Client: The target is a DUF3168 domain-containing protein, or possibly one domain of it: MLLSEVREYLKTKIECPQWYIGKIDATKEQCIGIYSIRGPRNHIALGGLENTSYSTKAISILVHWGKNANIAEQKAQEVFNVLFGQDAVIGGKRVIDFKMITTEPIGVGTDKNNIYEYVIEVNIIHER

The starting minibinder has 63 residues: MSKEEELQQIREGAKLYADGFGGKLSEKQFDRIFDEVAKDYEYFADPDDFFMEILSAIREALQ

This is the structural model for those sequences.
């Protein structure tokens, strides 16, 4: 599963002026960056790796959203809510579960431009 | 903003991230992780990339 496919899914659910893959442009007042992260270690179940019909895409989402704390928190919660507990098809693959690593959006303060930032981390368990 | 002030702001954000996991990372563990990755701070072209590297190190320590 590609980060660009995840971006396209999120774009259908979330209004955002600028999306980034593997970075952000901190000069934008409002943007969302999507990053690949290291997934959980593989636990080989009975039957070995060849029996897995599912894969995991582990991602981090950086929500960089203006100078109003309440608006930024609401946006981060919106992003969290389009994942947690939702059914989805991403890149033509059925999502089995959005396993939230962060149990809620984590506020990480502001950046050097006084823009509020939130982090959301999820394991996307999807069909191969 | 000076590099020192930027690094302190990043440290504060990383601490907020770590605390979001219910204090599973001690203050000593956090300081050790941050200070180790911060040795390479000047080699990051974008401070947000450095920030994401710190978060990755914290996440790995919590596994």
């Amino acid at each position: 599963m590609l980060l660009s496919e995840v971006r396209e899914y999120l774009k259908t659910k979330i209004e955002c002026p600028q999306w980034y893959i593997g970075k952000i442009d901190a000069t934008k007042e409002q943007c969302i960056g999507i990053y690949s992260i290291r997934g959980p270690r593989n636990h080989i179940a009975l039957g070995g790796l060849e029996n897995t019909s599912y894969s995991t895409k582990a991602i981090s989402i950086l929500v960089h959203w203006g100078k109003n704390a309440n608006i930024a928190e609401q946006k981060a919660q919106e992003v969290f809510n389009v994942l947690f507990g939702q059914d989805a098809v991403i890149g033509g693959k059925r999502v089995i579960d959005f396993k939230m690593i962060t149990t809620e959006p984590i506020g990480v303060g502001t950046d050097k431009n006084n823009i509020y930032e939130y982090v959301i981390e999820v394991n996307i368990i999807h069909e191969r | 903003m000076s590099k020192e002030e930027e690094l302190q702001q990043i440290r504060e954000g990383a601490k907020l991230y770590a605390d979001g996991f219910g204090g599973k990372l001690s203050e000593k563990q956090f300081d050790r992780i941050f200070d180790e990755v911060a040795k390479d701070y000047e080699y990051f072209a974008d401070p947000d990339d450095f920030f994401m590297e710190i978060l990755s190190a914290i996440r790995e320590a919590l596994q």

Where do they meet?

Consultant: Binder helices 1 and 3 lie against target strands carrying Tyr35, Ile106, Val108, Asp111, Glu117, Val119 and Glu121, bordered by loop residues such as Ile24, Ile37 and Lys112. All structures and binding changes here are computed, and no measurement confirms them. Each variant is compared with the reference, the best design so far.

Client: What comes of changing the binder's glutamine 9 to methionine and alanine 57 to isoleucine?

Consultant: Predicted binding is improved, and both edits enter the reference. In helix 1, Gln9 hydrogen-bonds to target Thr110 and the backbone from there to Lys112. Met9 gives up those bonds and rests against Asp111 and Lys112. Position 57, in helix 3, makes no lasting target contact either way, but neither edit can be credited separately.

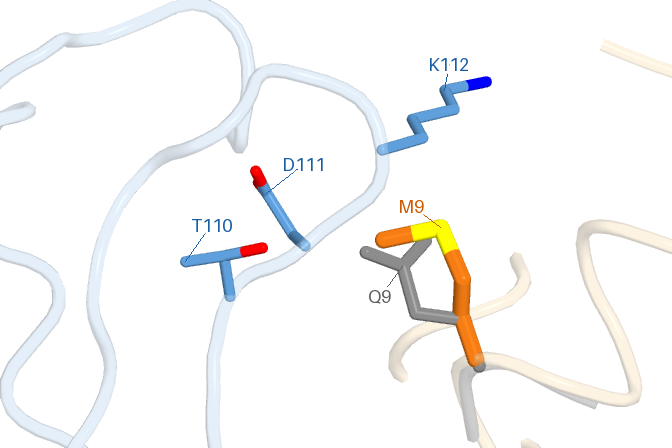
Glutamine 9 to methionine, with the old side chain gray, the new one orange, and target Thr110, Asp111 and Lys112 blue. Each close-up shows one of several predicted models, with close polar atoms joined by dashes; only those that persist from model to model count as bonds in the text.

Client: And leucine 55 to asparagine, in helix 3?

Consultant: Predicted binding is sharply reduced. Leu55 only grazes target Val119, yet with asparagine the binder has no reliable placement. A polar amide probably sits poorly beside that nonpolar strand residue.

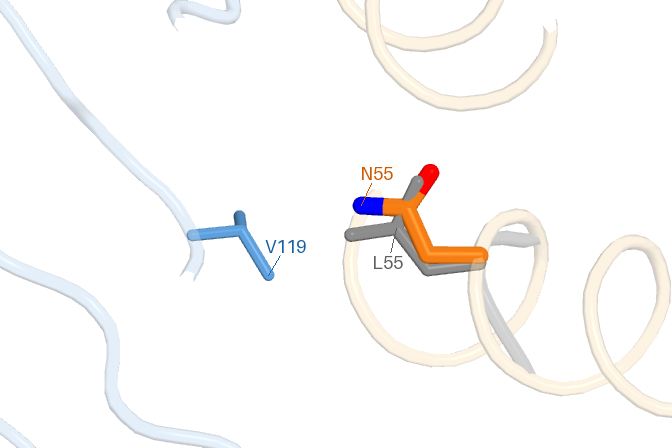
Leucine 55 to asparagine, overlaid on the reference pose, with target Val119.

Client: What about leucine 16 to phenylalanine with glycine 20 to lysine, both in helix 1?

Consultant: The pair leaves predicted binding greatly reduced. Leu16 lies against target Val108 and Gly20 brushes Ile106, while the variant's pose is uncertain. Both edits add bulk facing the strand, so either might crowd it.

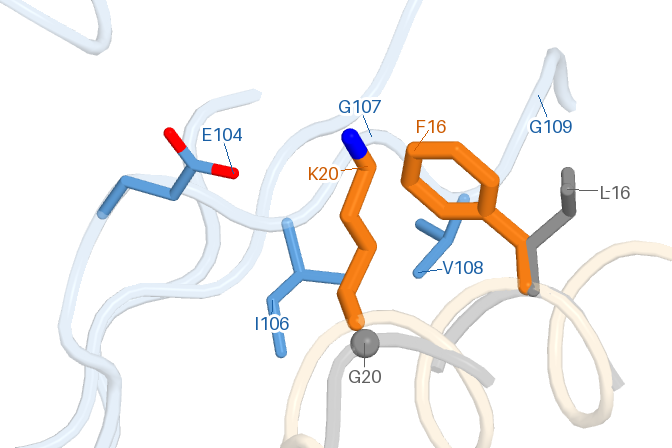
Leucine 16 to phenylalanine and glycine 20 to lysine, overlaid on the reference pose, with target Ile106 and Val108.

Client: How does glutamate 6 to serine fare?

Consultant: Predicted binding is reduced. Glu6, early in helix 1, forms a salt bridge with target Lys112. Serine is short and uncharged, so it presumably cannot replace that attraction, though the modelled complex is too doubtful to show this.

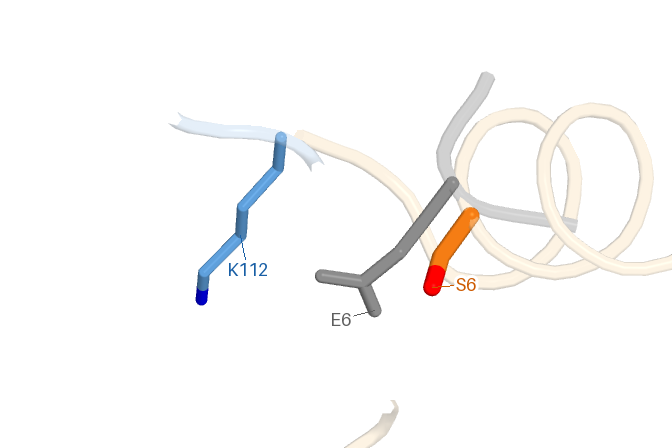
Glutamate 6 to serine, with target Lys112.

Client: Suppose we take glutamate 6 to glutamine and glycine 13 to proline?

Consultant: That gives reduced predicted binding and no dependable pose. Glutamine lacks the charge that pairs with target Lys112. Proline, replacing a glycine that skims target Val108, may distort helix 1. Either could be responsible.

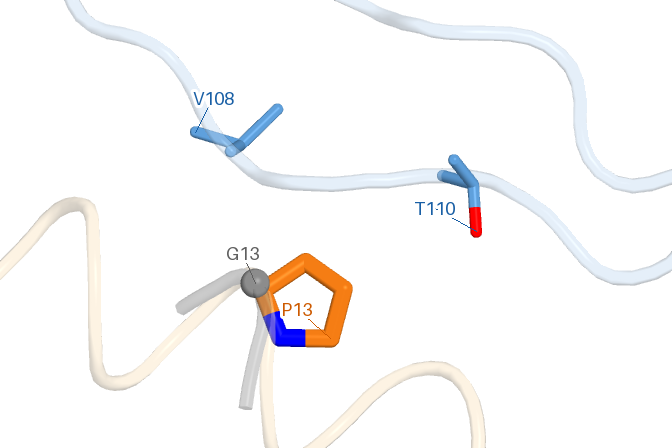
Glycine 13 to proline, with target Val108 and Thr110.

Client: What does leucine 16 to isoleucine do?

Consultant: Predicted binding is reduced, and the binder's position becomes unclear. Isoleucine is just as greasy but branches closer to the backbone, which suggests that the fit against target Val108 depends on shape.

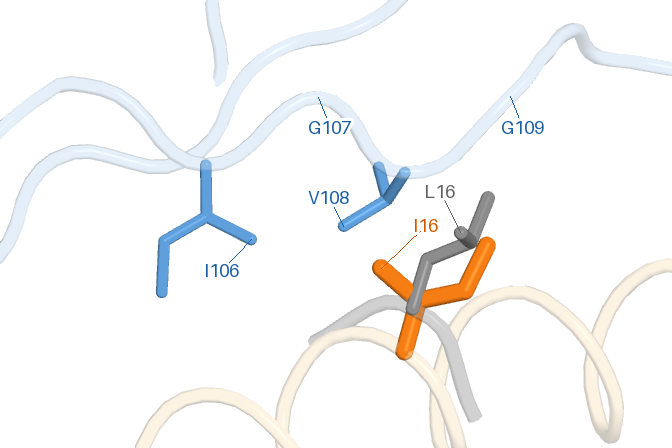
Leucine 16 to isoleucine, with target Ile106 through Gly109.

Client: And tyrosine 17 to tryptophan, in helix 1?

Consultant: This variant has much reduced predicted binding. Tyr17 covers target Ile106, Val119 and Glu121 and hydrogen-bonds to that glutamate, serving nonpolar and polar neighbours at once. Tryptophan yields no trustworthy arrangement, perhaps because it is larger and lacks the hydroxyl.

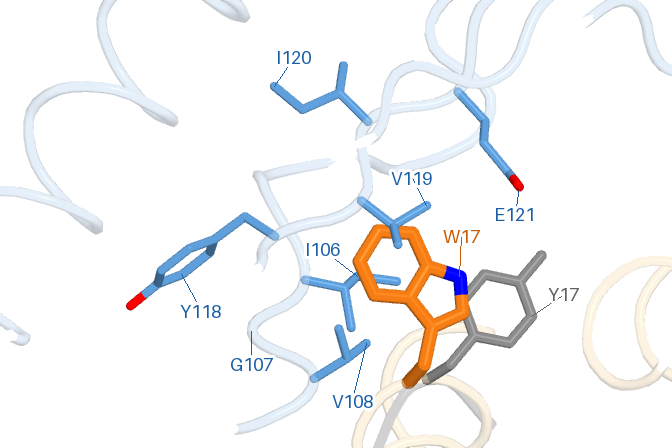
Tyrosine 17 to tryptophan, overlaid on the reference pose, with target Ile106, Val119 and Glu121.

Client: What happens with phenylalanine 21 to leucine?

Consultant: Predicted binding is greatly improved, so Leu21 joins the reference. Both side chains reach from helix 1 to target Ile106, so the contacts alone don't explain the gain. The smaller leucine may settle there more easily than a rigid ring.

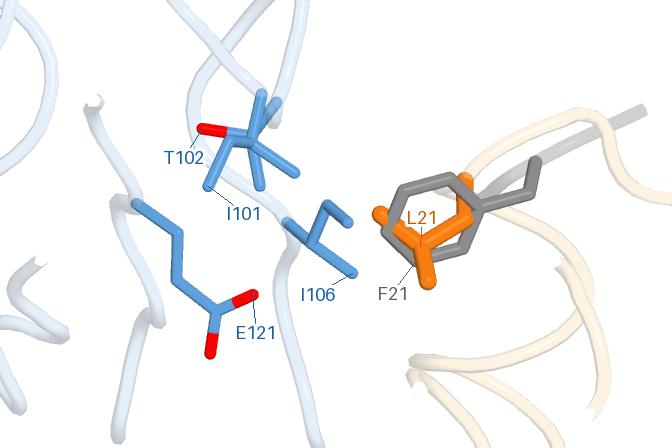
Phenylalanine 21 to leucine, with target Ile101, Thr102, Ile106 and Glu121.

Client: How about leucine 55 to phenylalanine plus arginine 59 to lysine, both in helix 3?

Consultant: Together they leave predicted binding strongly reduced. In the reference, Leu55 sits against target Val119, while Arg59 touches Ile37 and forms a salt bridge with Glu121. The variant finds no clear pose. The ring may be too bulky, or lysine may keep the charge without arginine's reach.

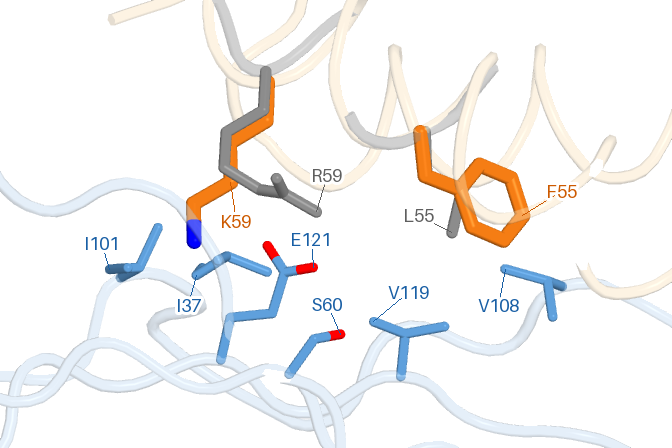
Leucine 55 to phenylalanine and arginine 59 to lysine, overlaid on the reference pose, with target Ile37, Val119 and Glu121.

Client: And methionine 52 to glutamine?

Consultant: Predicted binding is reduced by a wide margin. Met52, in helix 3, leans on the ring of target Tyr35, whereas the glutamine variant cannot be placed reliably. Their lengths are similar, so the likely problem is polarity.

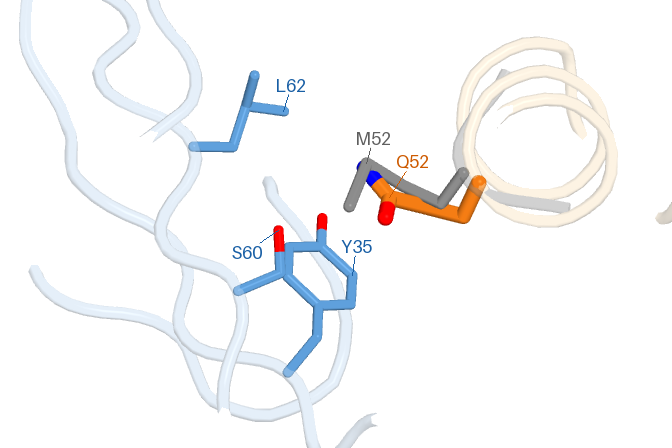
Methionine 52 to glutamine, overlaid on the reference pose, with target Tyr35, Ser60 and Leu62.

Client: What is the result of aspartate 48 to histidine, in helix 3?

Consultant: Predicted binding is much improved, and His48 is carried forward. Asp48 touches target Ile24 but holds its negative charge close to Glu117. Histidine keeps the Ile24 contact, meets Asp111 and Glu117, and hydrogen-bonds to the latter. Binder Met52 also gains contact with target Leu62. Trading repulsion for a hydrogen bond plausibly accounts for the gain.

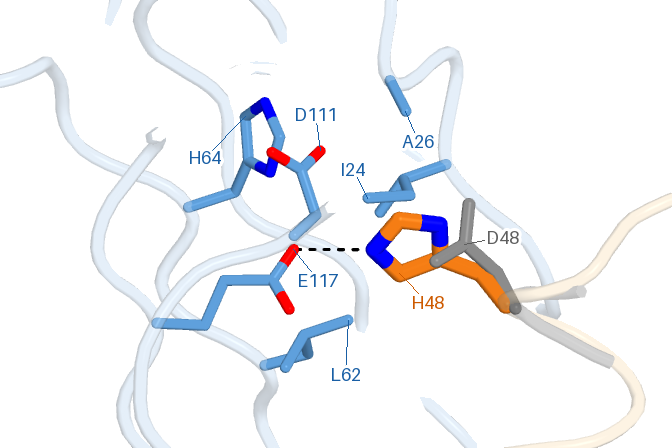
Aspartate 48 to histidine, with target Ile24, Leu62, Asp111 and Glu117.

Client: What about methionine 9 to leucine with tyrosine 17 to lysine?

Consultant: Predicted binding is heavily reduced, with no convincing pose. The edits replace Met9, which lies on target Asp111 and Lys112, and Tyr17, which meets Val119 and Glu121. Lysine could in principle pair with Glu121 but offers no ring to cover Val119. The leucine's share is unknown.

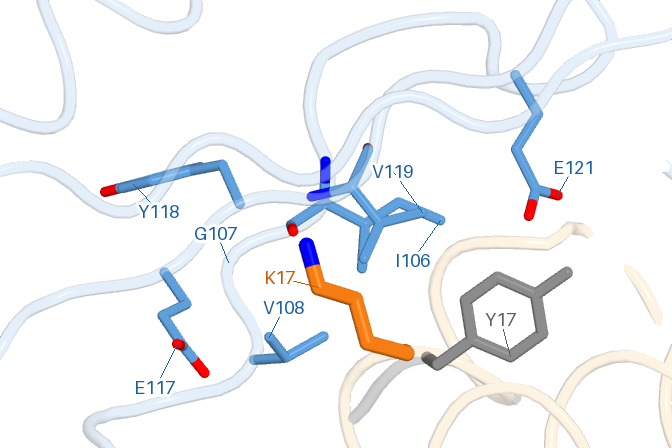
Tyrosine 17 to lysine, overlaid on the reference pose, with target Val108, Val119 and Glu121.

Client: And leucine 16 to phenylalanine with methionine 52 to glutamate?

Consultant: The outcome is greatly reduced predicted binding. Phe16 still meets target Val108. Glu52 keeps target Tyr35 but loses Leu62, and binder Glu60 loses its salt bridge to target Arg41. A charge in this nonpolar patch would fit the glutamine result, though Phe16 may also contribute.

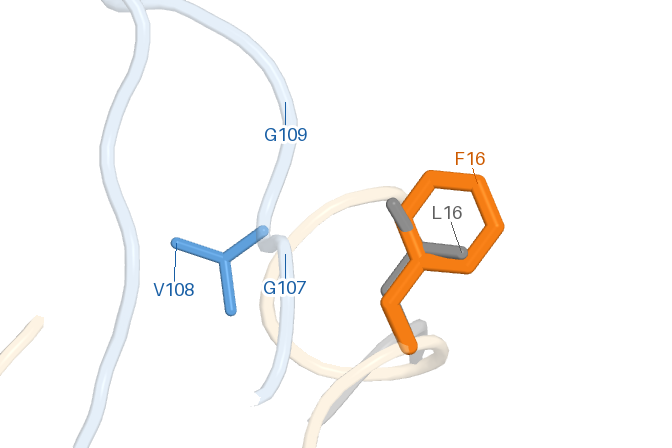
Leucine 16 to phenylalanine, with target Gly107, Val108 and Gly109.

Client: How does phenylalanine 51 to leucine, in helix 3, compare?

Consultant: Predicted binding is essentially unchanged, and the reference keeps Phe51. The ring rests on target Val108, while leucine only brushes Glu117. Binder Glu6 also loses its bridge to target Lys112, and binder Leu55 its contact with target Val119. The contacts don't explain why these losses leave the outcome level.

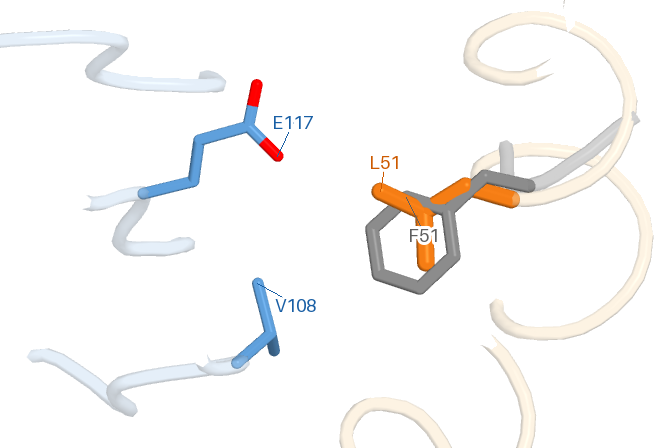
Phenylalanine 51 to leucine, with target Val108 and Glu117.

Client: What follows from glycine 13 to aspartate?

Consultant: Predicted binding is steeply reduced. Gly13 hardly reaches target Val108, while aspartate presses against it. That added contact probably puts a charge on a nonpolar surface, where the helix has little room for a side chain.

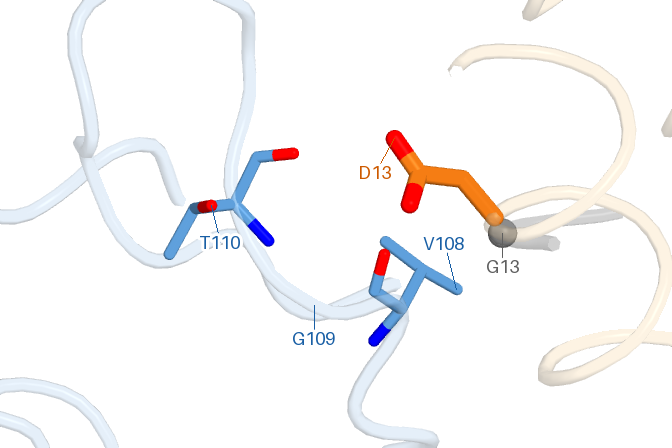
Glycine 13 to aspartate, with target Val108, Gly109 and Thr110.

Client: And glutamate 6 to tryptophan?

Consultant: Here predicted binding is reduced. Trp6 lies against target Lys112 but cannot form a salt bridge. The contacts of binder Met52 with target Leu62 and binder Glu60 with target Arg41 also disappear. Like the other replacements at position 6, it suggests the negative charge helps.

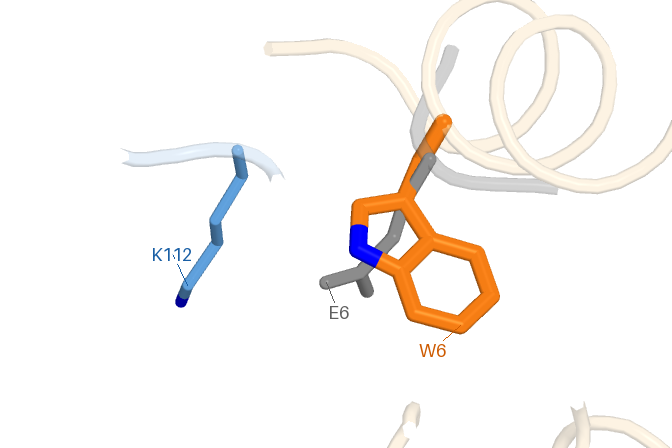
Glutamate 6 to tryptophan, with target Lys112.

Client: Which design comes out best overall?

Consultant: The one carrying Met9, Leu21, His48 and Ile57. Its predicted binding is greatly improved over the start, and its interface is modelled with confidence. Its sequence is: MSKEEELQMIREGAKLYADGLGGKLSEKQFDRIFDEVAKDYEYFADPHDFFMEILSIIREALQ

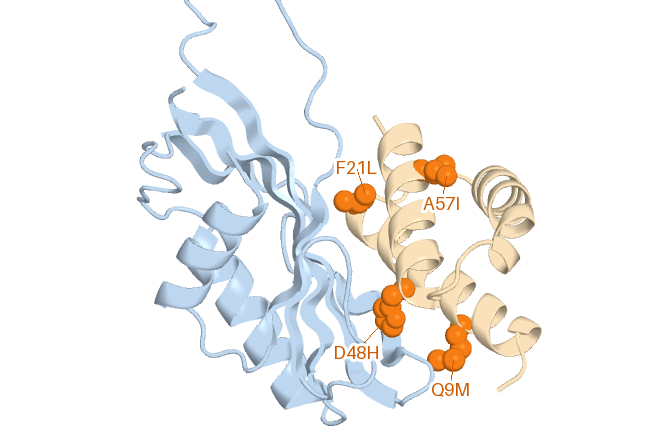
The whole final complex, with the target pale blue, the binder pale orange, and side chains that differ from the start as orange spheres.

Client: So what does this target want from a binder?

Consultant: The predictions favor closely fitted nonpolar side chains over its strands: binder Leu16 on target Val108, Leu21 on Ile106, Met52 on Tyr35 and Leu62, and Leu55 at Val119. Binder position 51 accepts phenylalanine or leucine, while position 13 does best as glycine.

Around that core, they favor complementary polar groups: binder Tyr17 bonding to target Glu121, His48 to Glu117, and Glu6 pairing with Lys112. Binder Arg59 and Met9 also sit at the interface, but are tested only alongside other edits, and the bridge from binder Glu60 to target Arg41 is never tested directly.

They weigh against an acid at binder position 48, polar or charged side chains at 13, 52 and 55, larger rings at 17 and 21, and even a modest change of shape at 16.